Antibody Fv variants against small ribosomal subunit protein bS6

The starting design was an antibody Fv that sat across helices and loops of small ribosomal subunit protein bS6 from Alphaproteobacteria. All structures and binding outcomes described here were computed, not measured.

Target sequence: MNKFEAVLLVSPEISNSQLNKELENFENLLANSKGKVINKENWGLKDLSFSIFNFKKAFYKYFQIEINGNEIKNLSKNLGQNDNILRHLFIRVEKHQELPTKLINEKE

Starting design: VH: QVQLVQSGAEVKKPGSSVKVSCKASGYTFSLYSISWVRQAPGQGLEWMGRISLRKGNTNYAQKFQGRVTITADKSTSTAYMELSSLRSEDTAVYYCARVLRRTGVGAALGYWGQGTTVTVSS VL: QSVLTQPPSASGTPGQRVTISCSGSSSIIERYDVNWYQQLPGTAPKLLIYDDDERPRGVPDRFSGSKSGTSASLAISGLQSEDEADYYCAARELLTGNLVFGGGIKLTVL

Numbering is sequential along each chain. Binder residues carry VH or VL, and unprefixed residues belong to the target. VH Ser33, VH Arg50 and VH Ser52 converged on Asp83, while VH Lys55 hydrogen-bonded to the surrounding target backbone. VH Arg54 lay against Phe53 and Phe55, and VH Arg102 formed a salt bridge with Glu13. The VL loops followed the target helix from Lys21 to Asn32.

Trial 1, VL p.Arg92Gln/p.Leu95Ser, ranked about level with the start, which remained the incumbent. VL Arg92 had only grazed Gln81, and VL Leu95 had rested on Asn32. Neither replacement held a steady contact, suggesting that these interactions contributed little in this pose.

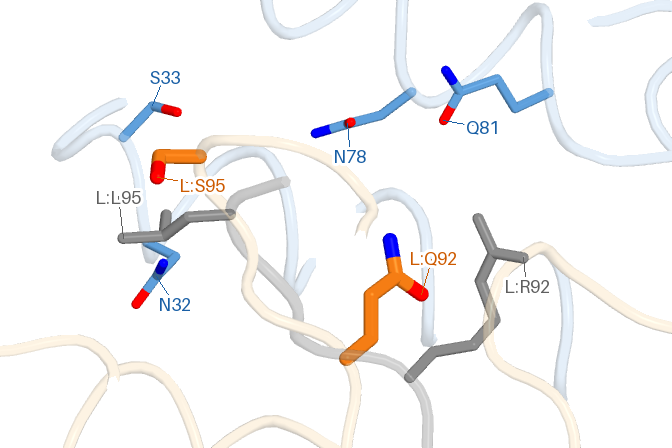
VL p.Arg92Gln/p.Leu95Ser near Asn32 and Gln81, with old side chains gray, new ones orange and target residues blue. These views use one predicted model apiece and draw its polar contacts as dashes; only those that persist from model to model count as bonds in the text.

Trial 2, VH p.Asn59Ser/p.Thr103His, left predicted affinity essentially unchanged and was not kept. VH Ser59 still touched Gln81 but lacked the hydrogen bond, while VH His103 packed more closely on Ile14. A small loss and a small gain may have cancelled.

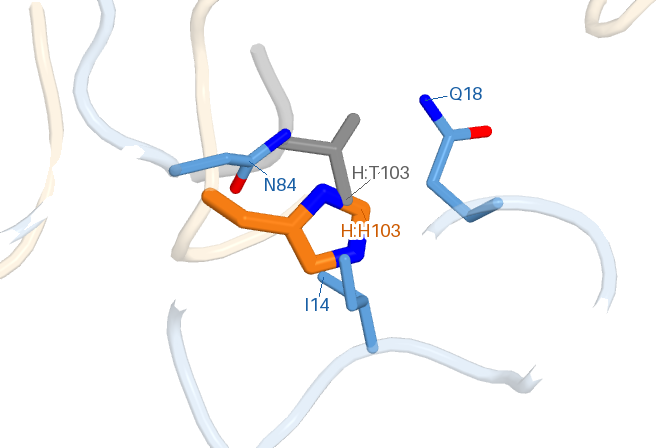
VH p.Thr103His near Ile14, Gln18 and Asn84.

Trial 3, VL p.Asp33Trp/p.Leu94Trp, ranked better and became the incumbent. VL Trp33 gave up a salt bridge to Lys21 and only brushed the helix. VL Trp94 packed against Asn32 and Ser33, leaving Asn28 and Leu29 but retaining the backbone hydrogen bond to Asn78. Nearby, VL Arg31 gained hydrogen bonds to Asn28 and Asn32. The fit along the helix may have improved, but neither substitution could be credited alone.

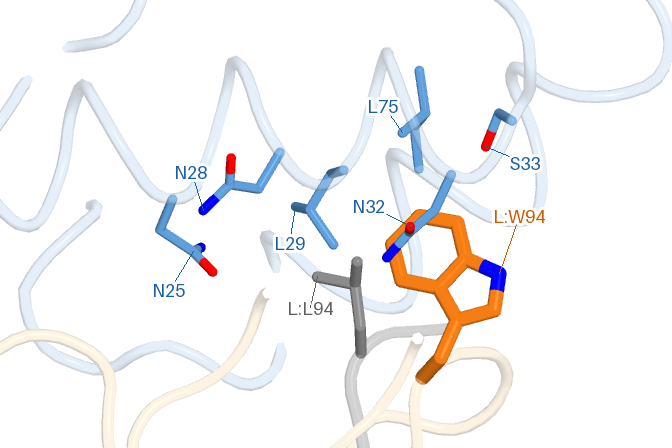
VL p.Leu94Trp near Asn28, Leu29, Asn32 and Ser33.

Trial 4, VH p.Lys55Gln/VL p.Trp33Leu, ranked far worse than the incumbent. No reliable pose emerged. VH Lys55 had bonded to the backbone of Leu79, Gly80, Asn82 and Ile85. Clustered carbonyls suit an ammonium group, so neutral glutamine was plausibly a poor substitute, although losing VL Trp33 may also have mattered.

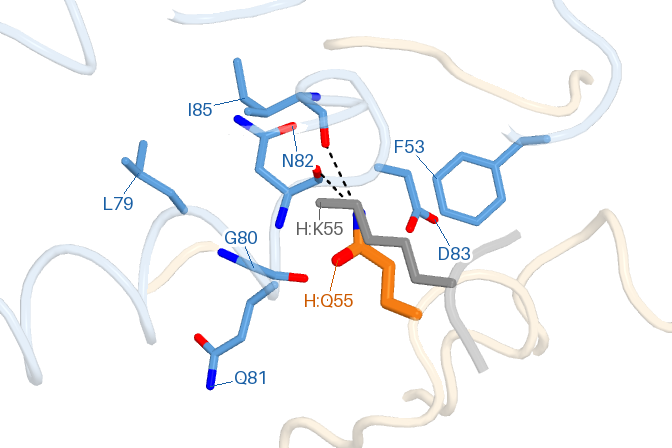
VH p.Lys55Gln near Phe53, Gly80, Asn82 and Ile85.

In trial 5, VH p.Ser52Tyr/VL p.Ser27His, predicted affinity was far lower. The complex could not be modelled with confidence. VH Ser52 had hydrogen-bonded to Asp83, whereas VL Ser27 had only skimmed Asn32. Tyrosine may have been too bulky for the cluster around Asp83.

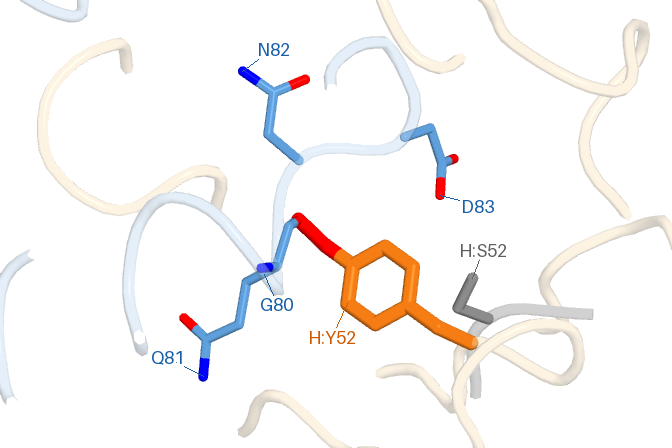
VH p.Ser52Tyr beside the target stretch from Gly80 to Asp83.

Trial 6, VH p.Gly104Phe/VL p.Arg31Tyr, ranked worse. Where glycine had hardly touched the target, VH Phe104 packed against Asn25, Asn78 and Asn82 and made backbone hydrogen bonds. VL Tyr31 stayed on Asn28 but lost the hydrogen bond to Asn32. The mostly richer contacts did not explain the decline.

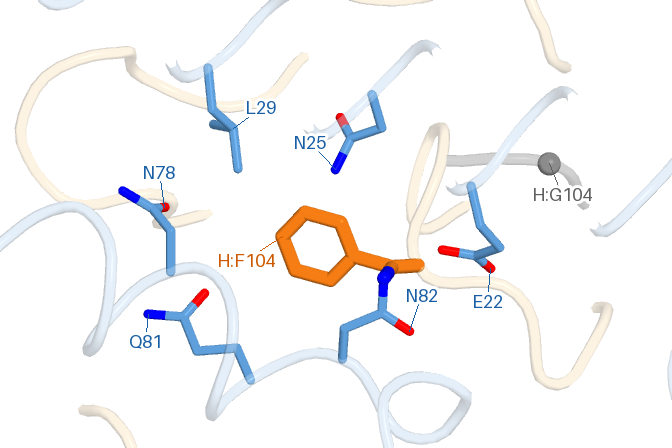
VH p.Gly104Phe near Glu22, Asn25 and Asn82, with the old binder laid onto the new pose.

Trial 7, VL p.Trp33Met/p.Arg92Asn, gave much lower predicted affinity. Its placement on the target was uncertain. Both original side chains had made only glancing contacts, which left the size of the loss unexplained.

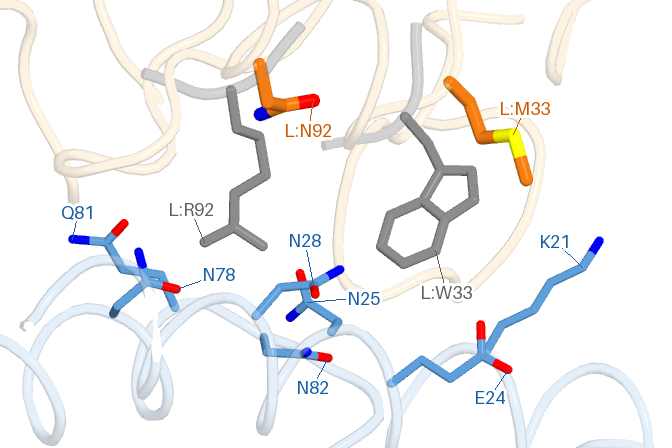
VL p.Trp33Met/p.Arg92Asn near Lys21, Glu24 and Gln81.

Trial 8 combined VH p.Ser52Lys/VL p.Trp33Arg and ranked far worse. No dependable pose was found. Lysine may have crowded the site where VH Ser52 met Asp83, despite its complementary charge, and VL Arg33 may have been repelled by Lys21.

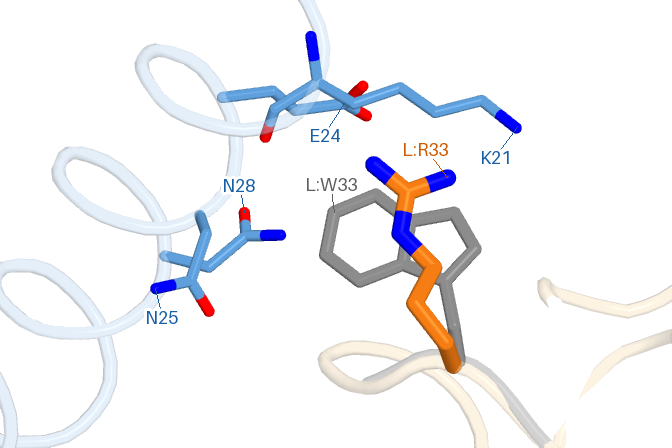
VL p.Trp33Arg near Lys21 and Glu24, with the variant laid onto the earlier design's pose.

With trial 9, VH p.Val99Arg/VL p.Trp94Leu, predicted affinity was higher, and the variant became the incumbent. VH Val99 had made no steady contact, whereas VH Arg99 formed a salt bridge with Asp83. The restored VL Leu94 lay on Asn25 instead of Asn32 and Ser33. The pose shifted: VH Arg54 switched its salt bridge from Glu13 to Asp83, VH Ser52 released Asp83, and VH Thr103 bonded to Ser11. Added positive charge around Asp83 was a plausible contributor, though it was not tested alone.

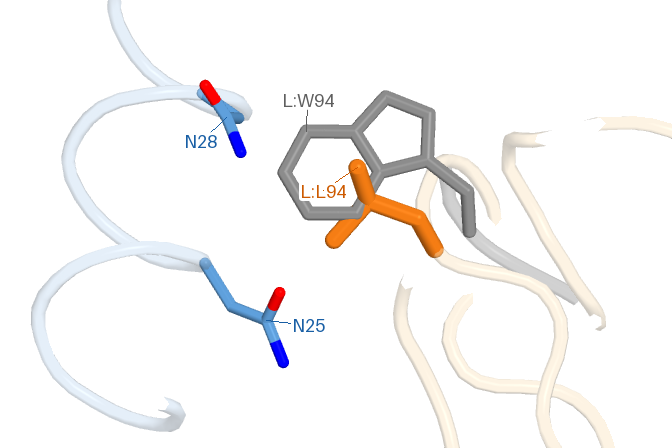
VL p.Trp94Leu near Asn25 and Asn28, with the old binder laid onto the new pose.

Trial 10, VH p.Arg54Phe/p.Lys55Met, ranked worse than this new incumbent. VH Phe54 preserved packing on Phe53 but lost the polar bonds to Asp83, and VH Met55 could not bond to the backbone of Gly80, Asn82 and Ile85. Hydrophobic bulk apparently could not replace charged donors here.

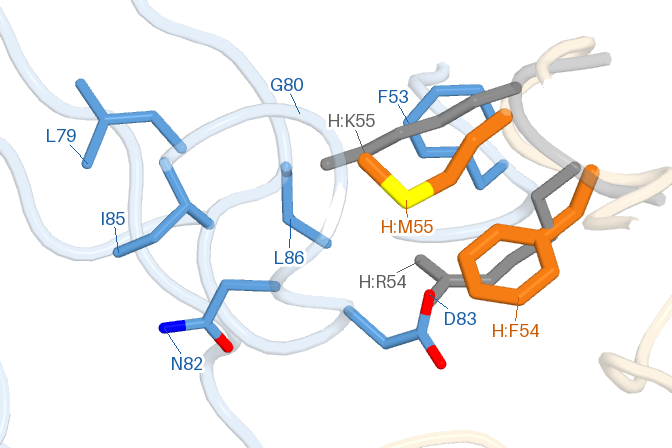
VH p.Arg54Phe/p.Lys55Met near Phe53, Gly80, Asp83 and Ile85.

Trial 11, VH p.Arg102Met/VL p.Arg92Thr, lowered predicted affinity sharply. VH Arg102 had paired with Glu13 and lain against Phe55, but methionine merely grazed Gln18. VL Thr92 made no lasting contact. The pose moved, and VH Arg50 and VH Arg54 lost their salt bridges to Asp83, so the cost probably extended beyond the substituted sites.

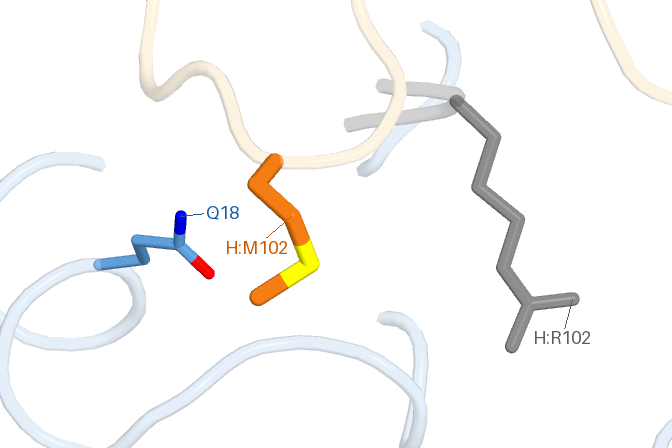
VH p.Arg102Met near Gln18, with the old binder laid onto the new pose.

Trial 12, VH p.Val105Ser/VL p.Arg31Ser, ranked better and was carried forward. VH Ser105 gave up packing on Gln18, and VL Ser31 left Asn28 while keeping its backbone bond to Asn25. New hydrogen bonds joined VL Tyr32 to Asn82 and VL Asp51 to Gln18. The smaller side chains may have let their neighbours settle against this polar surface.

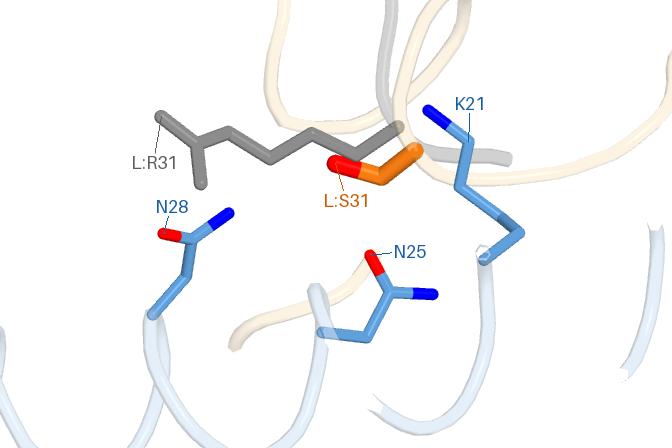
VL p.Arg31Ser near Lys21, Asn25 and Asn28.

In trial 13, VH p.Arg99Glu/VL p.Tyr32Leu ranked far worse than the incumbent. VH Glu99 put a negative charge beside Asp83 in place of a salt bridge, and VL Leu32 lost the tyrosine's contacts with Asn25 and Asn82. The pose shifted, probably reflecting both repulsion and lost anchoring.

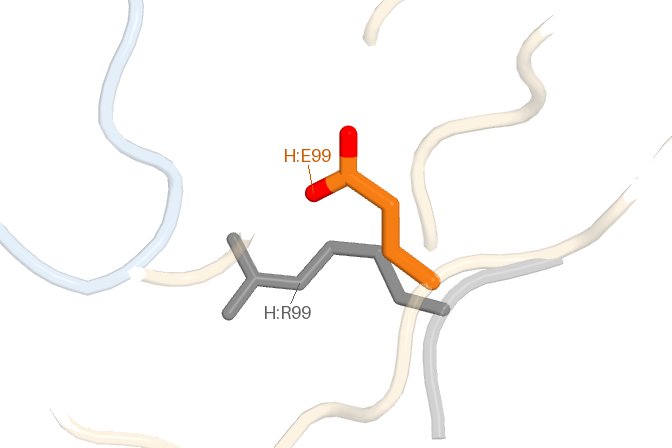
VH p.Arg99Glu, with the old binder laid onto the new pose and no target residue close enough to draw.

For trial 14, VH p.Thr58Ser/p.Thr103Gly, predicted affinity was far lower. VH Thr58 had scarcely reached Gln81, but VH Thr103 had hydrogen-bonded to Ser11 and Glu13 and packed against Phe55. Glycine removed those interactions and may have loosened the loop, making it the likelier cause.

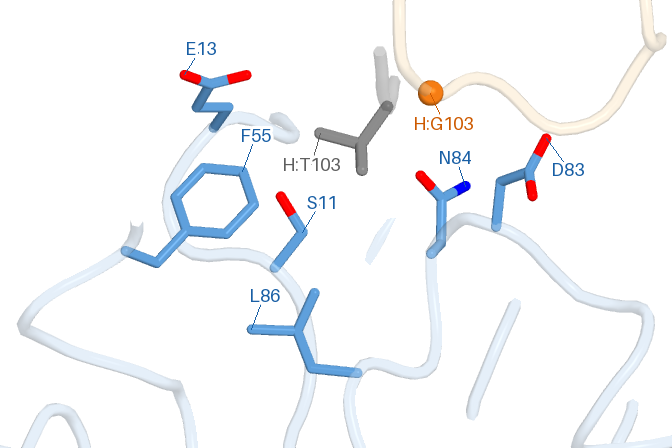
VH p.Thr103Gly near Ser11, Glu13 and Phe55.

Trial 15, VL p.Tyr32Arg/p.Trp33Gln, ranked much worse. VL Tyr32 had engaged Asn25 and Asn82, and VL Trp33 had covered Gln18 and Lys21. Their replacements made only faint contact, and VL backbone bonds to Lys21, Asn25 and Asn78 disappeared. The aromatic pair appeared to hold the VL loops against the target.

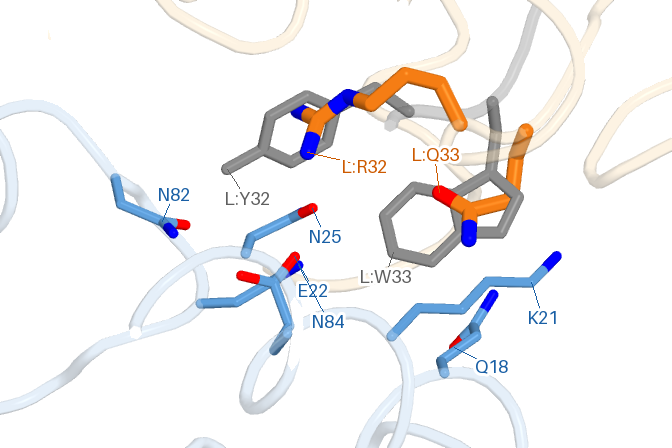
VL p.Tyr32Arg/p.Trp33Gln near Gln18, Lys21, Asn25 and Asn82.

Trial 16, VH p.Leu31Phe/p.Gly104Leu, had lower predicted affinity. VH Phe31 gained packing on Asn54, and VH Leu104 traded a backbone bond to Asn84 for packing on Gln18, Lys21 and Glu22. In the shifted pose, VH Arg102 lost Glu13 and VH Arg54 moved its salt bridge from Asp83 to Glu13. The new packing seemingly did not repay this rearrangement.

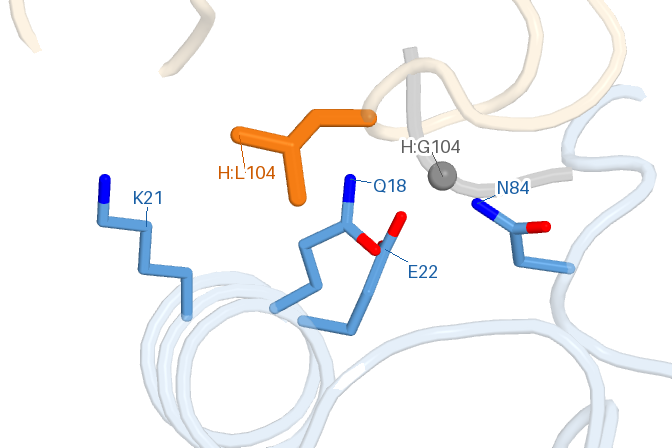
VH p.Gly104Leu near Gln18, Lys21, Glu22 and Asn84, with the old binder laid onto the new pose.

Trial 17, VH p.Asn57Tyr/p.Arg99Val, ranked far worse. VH Tyr57 exchanged a bond to the Gly80 backbone for bonds to Gln81 and Asp83. VH Val99 lost the salt bridge to Asp83, as did VH Arg54. The result was consistent with a preference for VH Arg99, although the tyrosine may have contributed.

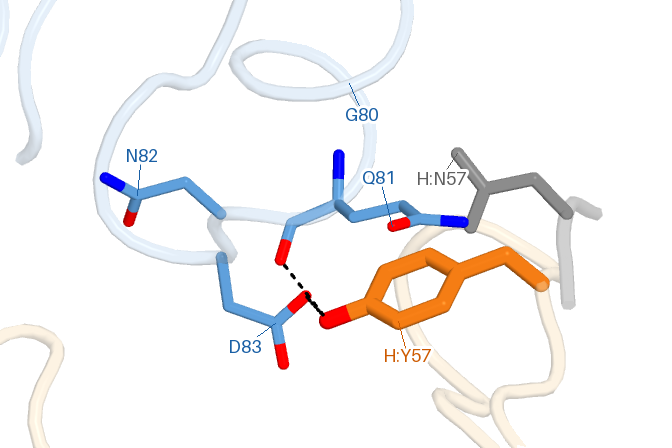
VH p.Asn57Tyr near Gly80, Gln81 and Asp83.

The best design overall came from trial 12. It carried VH p.Val99Arg/p.Val105Ser and VL p.Arg31Ser/p.Asp33Trp, ranked far better than the start, and had a confidently predicted interface.

Final design: VH: QVQLVQSGAEVKKPGSSVKVSCKASGYTFSLYSISWVRQAPGQGLEWMGRISLRKGNTNYAQKFQGRVTITADKSTSTAYMELSSLRSEDTAVYYCARRLRRTGSGAALGYWGQGTTVTVSS VL: QSVLTQPPSASGTPGQRVTISCSGSSSIIESYWVNWYQQLPGTAPKLLIYDDDERPRGVPDRFSGSKSGTSASLAISGLQSEDEADYYCAARELLTGNLVFGGGIKLTVL

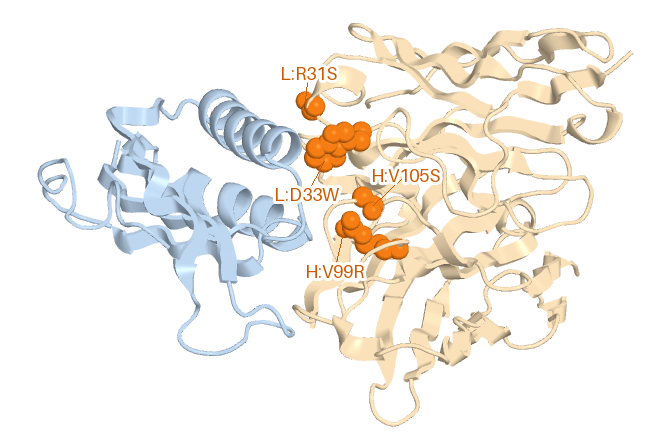
The final complex, with the target pale blue, the binder pale orange and side chains that differ from the start as orange spheres.

Because substitutions came in pairs, preferences at single positions remained inferences. The predictions favored positive charge around Asp83, supplied by VH Arg50, VH Arg54 and VH Arg99, with VH Lys55 donating hydrogen bonds to the adjacent target backbone. At Ser11, Glu13 and Phe55, they favored side chains that both packed and made polar bonds, as VH Arg102 and VH Thr103 did. Along the helix from Gln18 to Asn25, they favored the aromatic VL Tyr32 and VL Trp33, accompanied by the small VL Ser31 and VH Ser105. They disfavored an acid near Asp83, neutral replacements for the interacting VH arginines and lysine, loss of the VL aromatics, and bulk in place of VH Ser52 or VH Gly104, even where that bulk added contacts.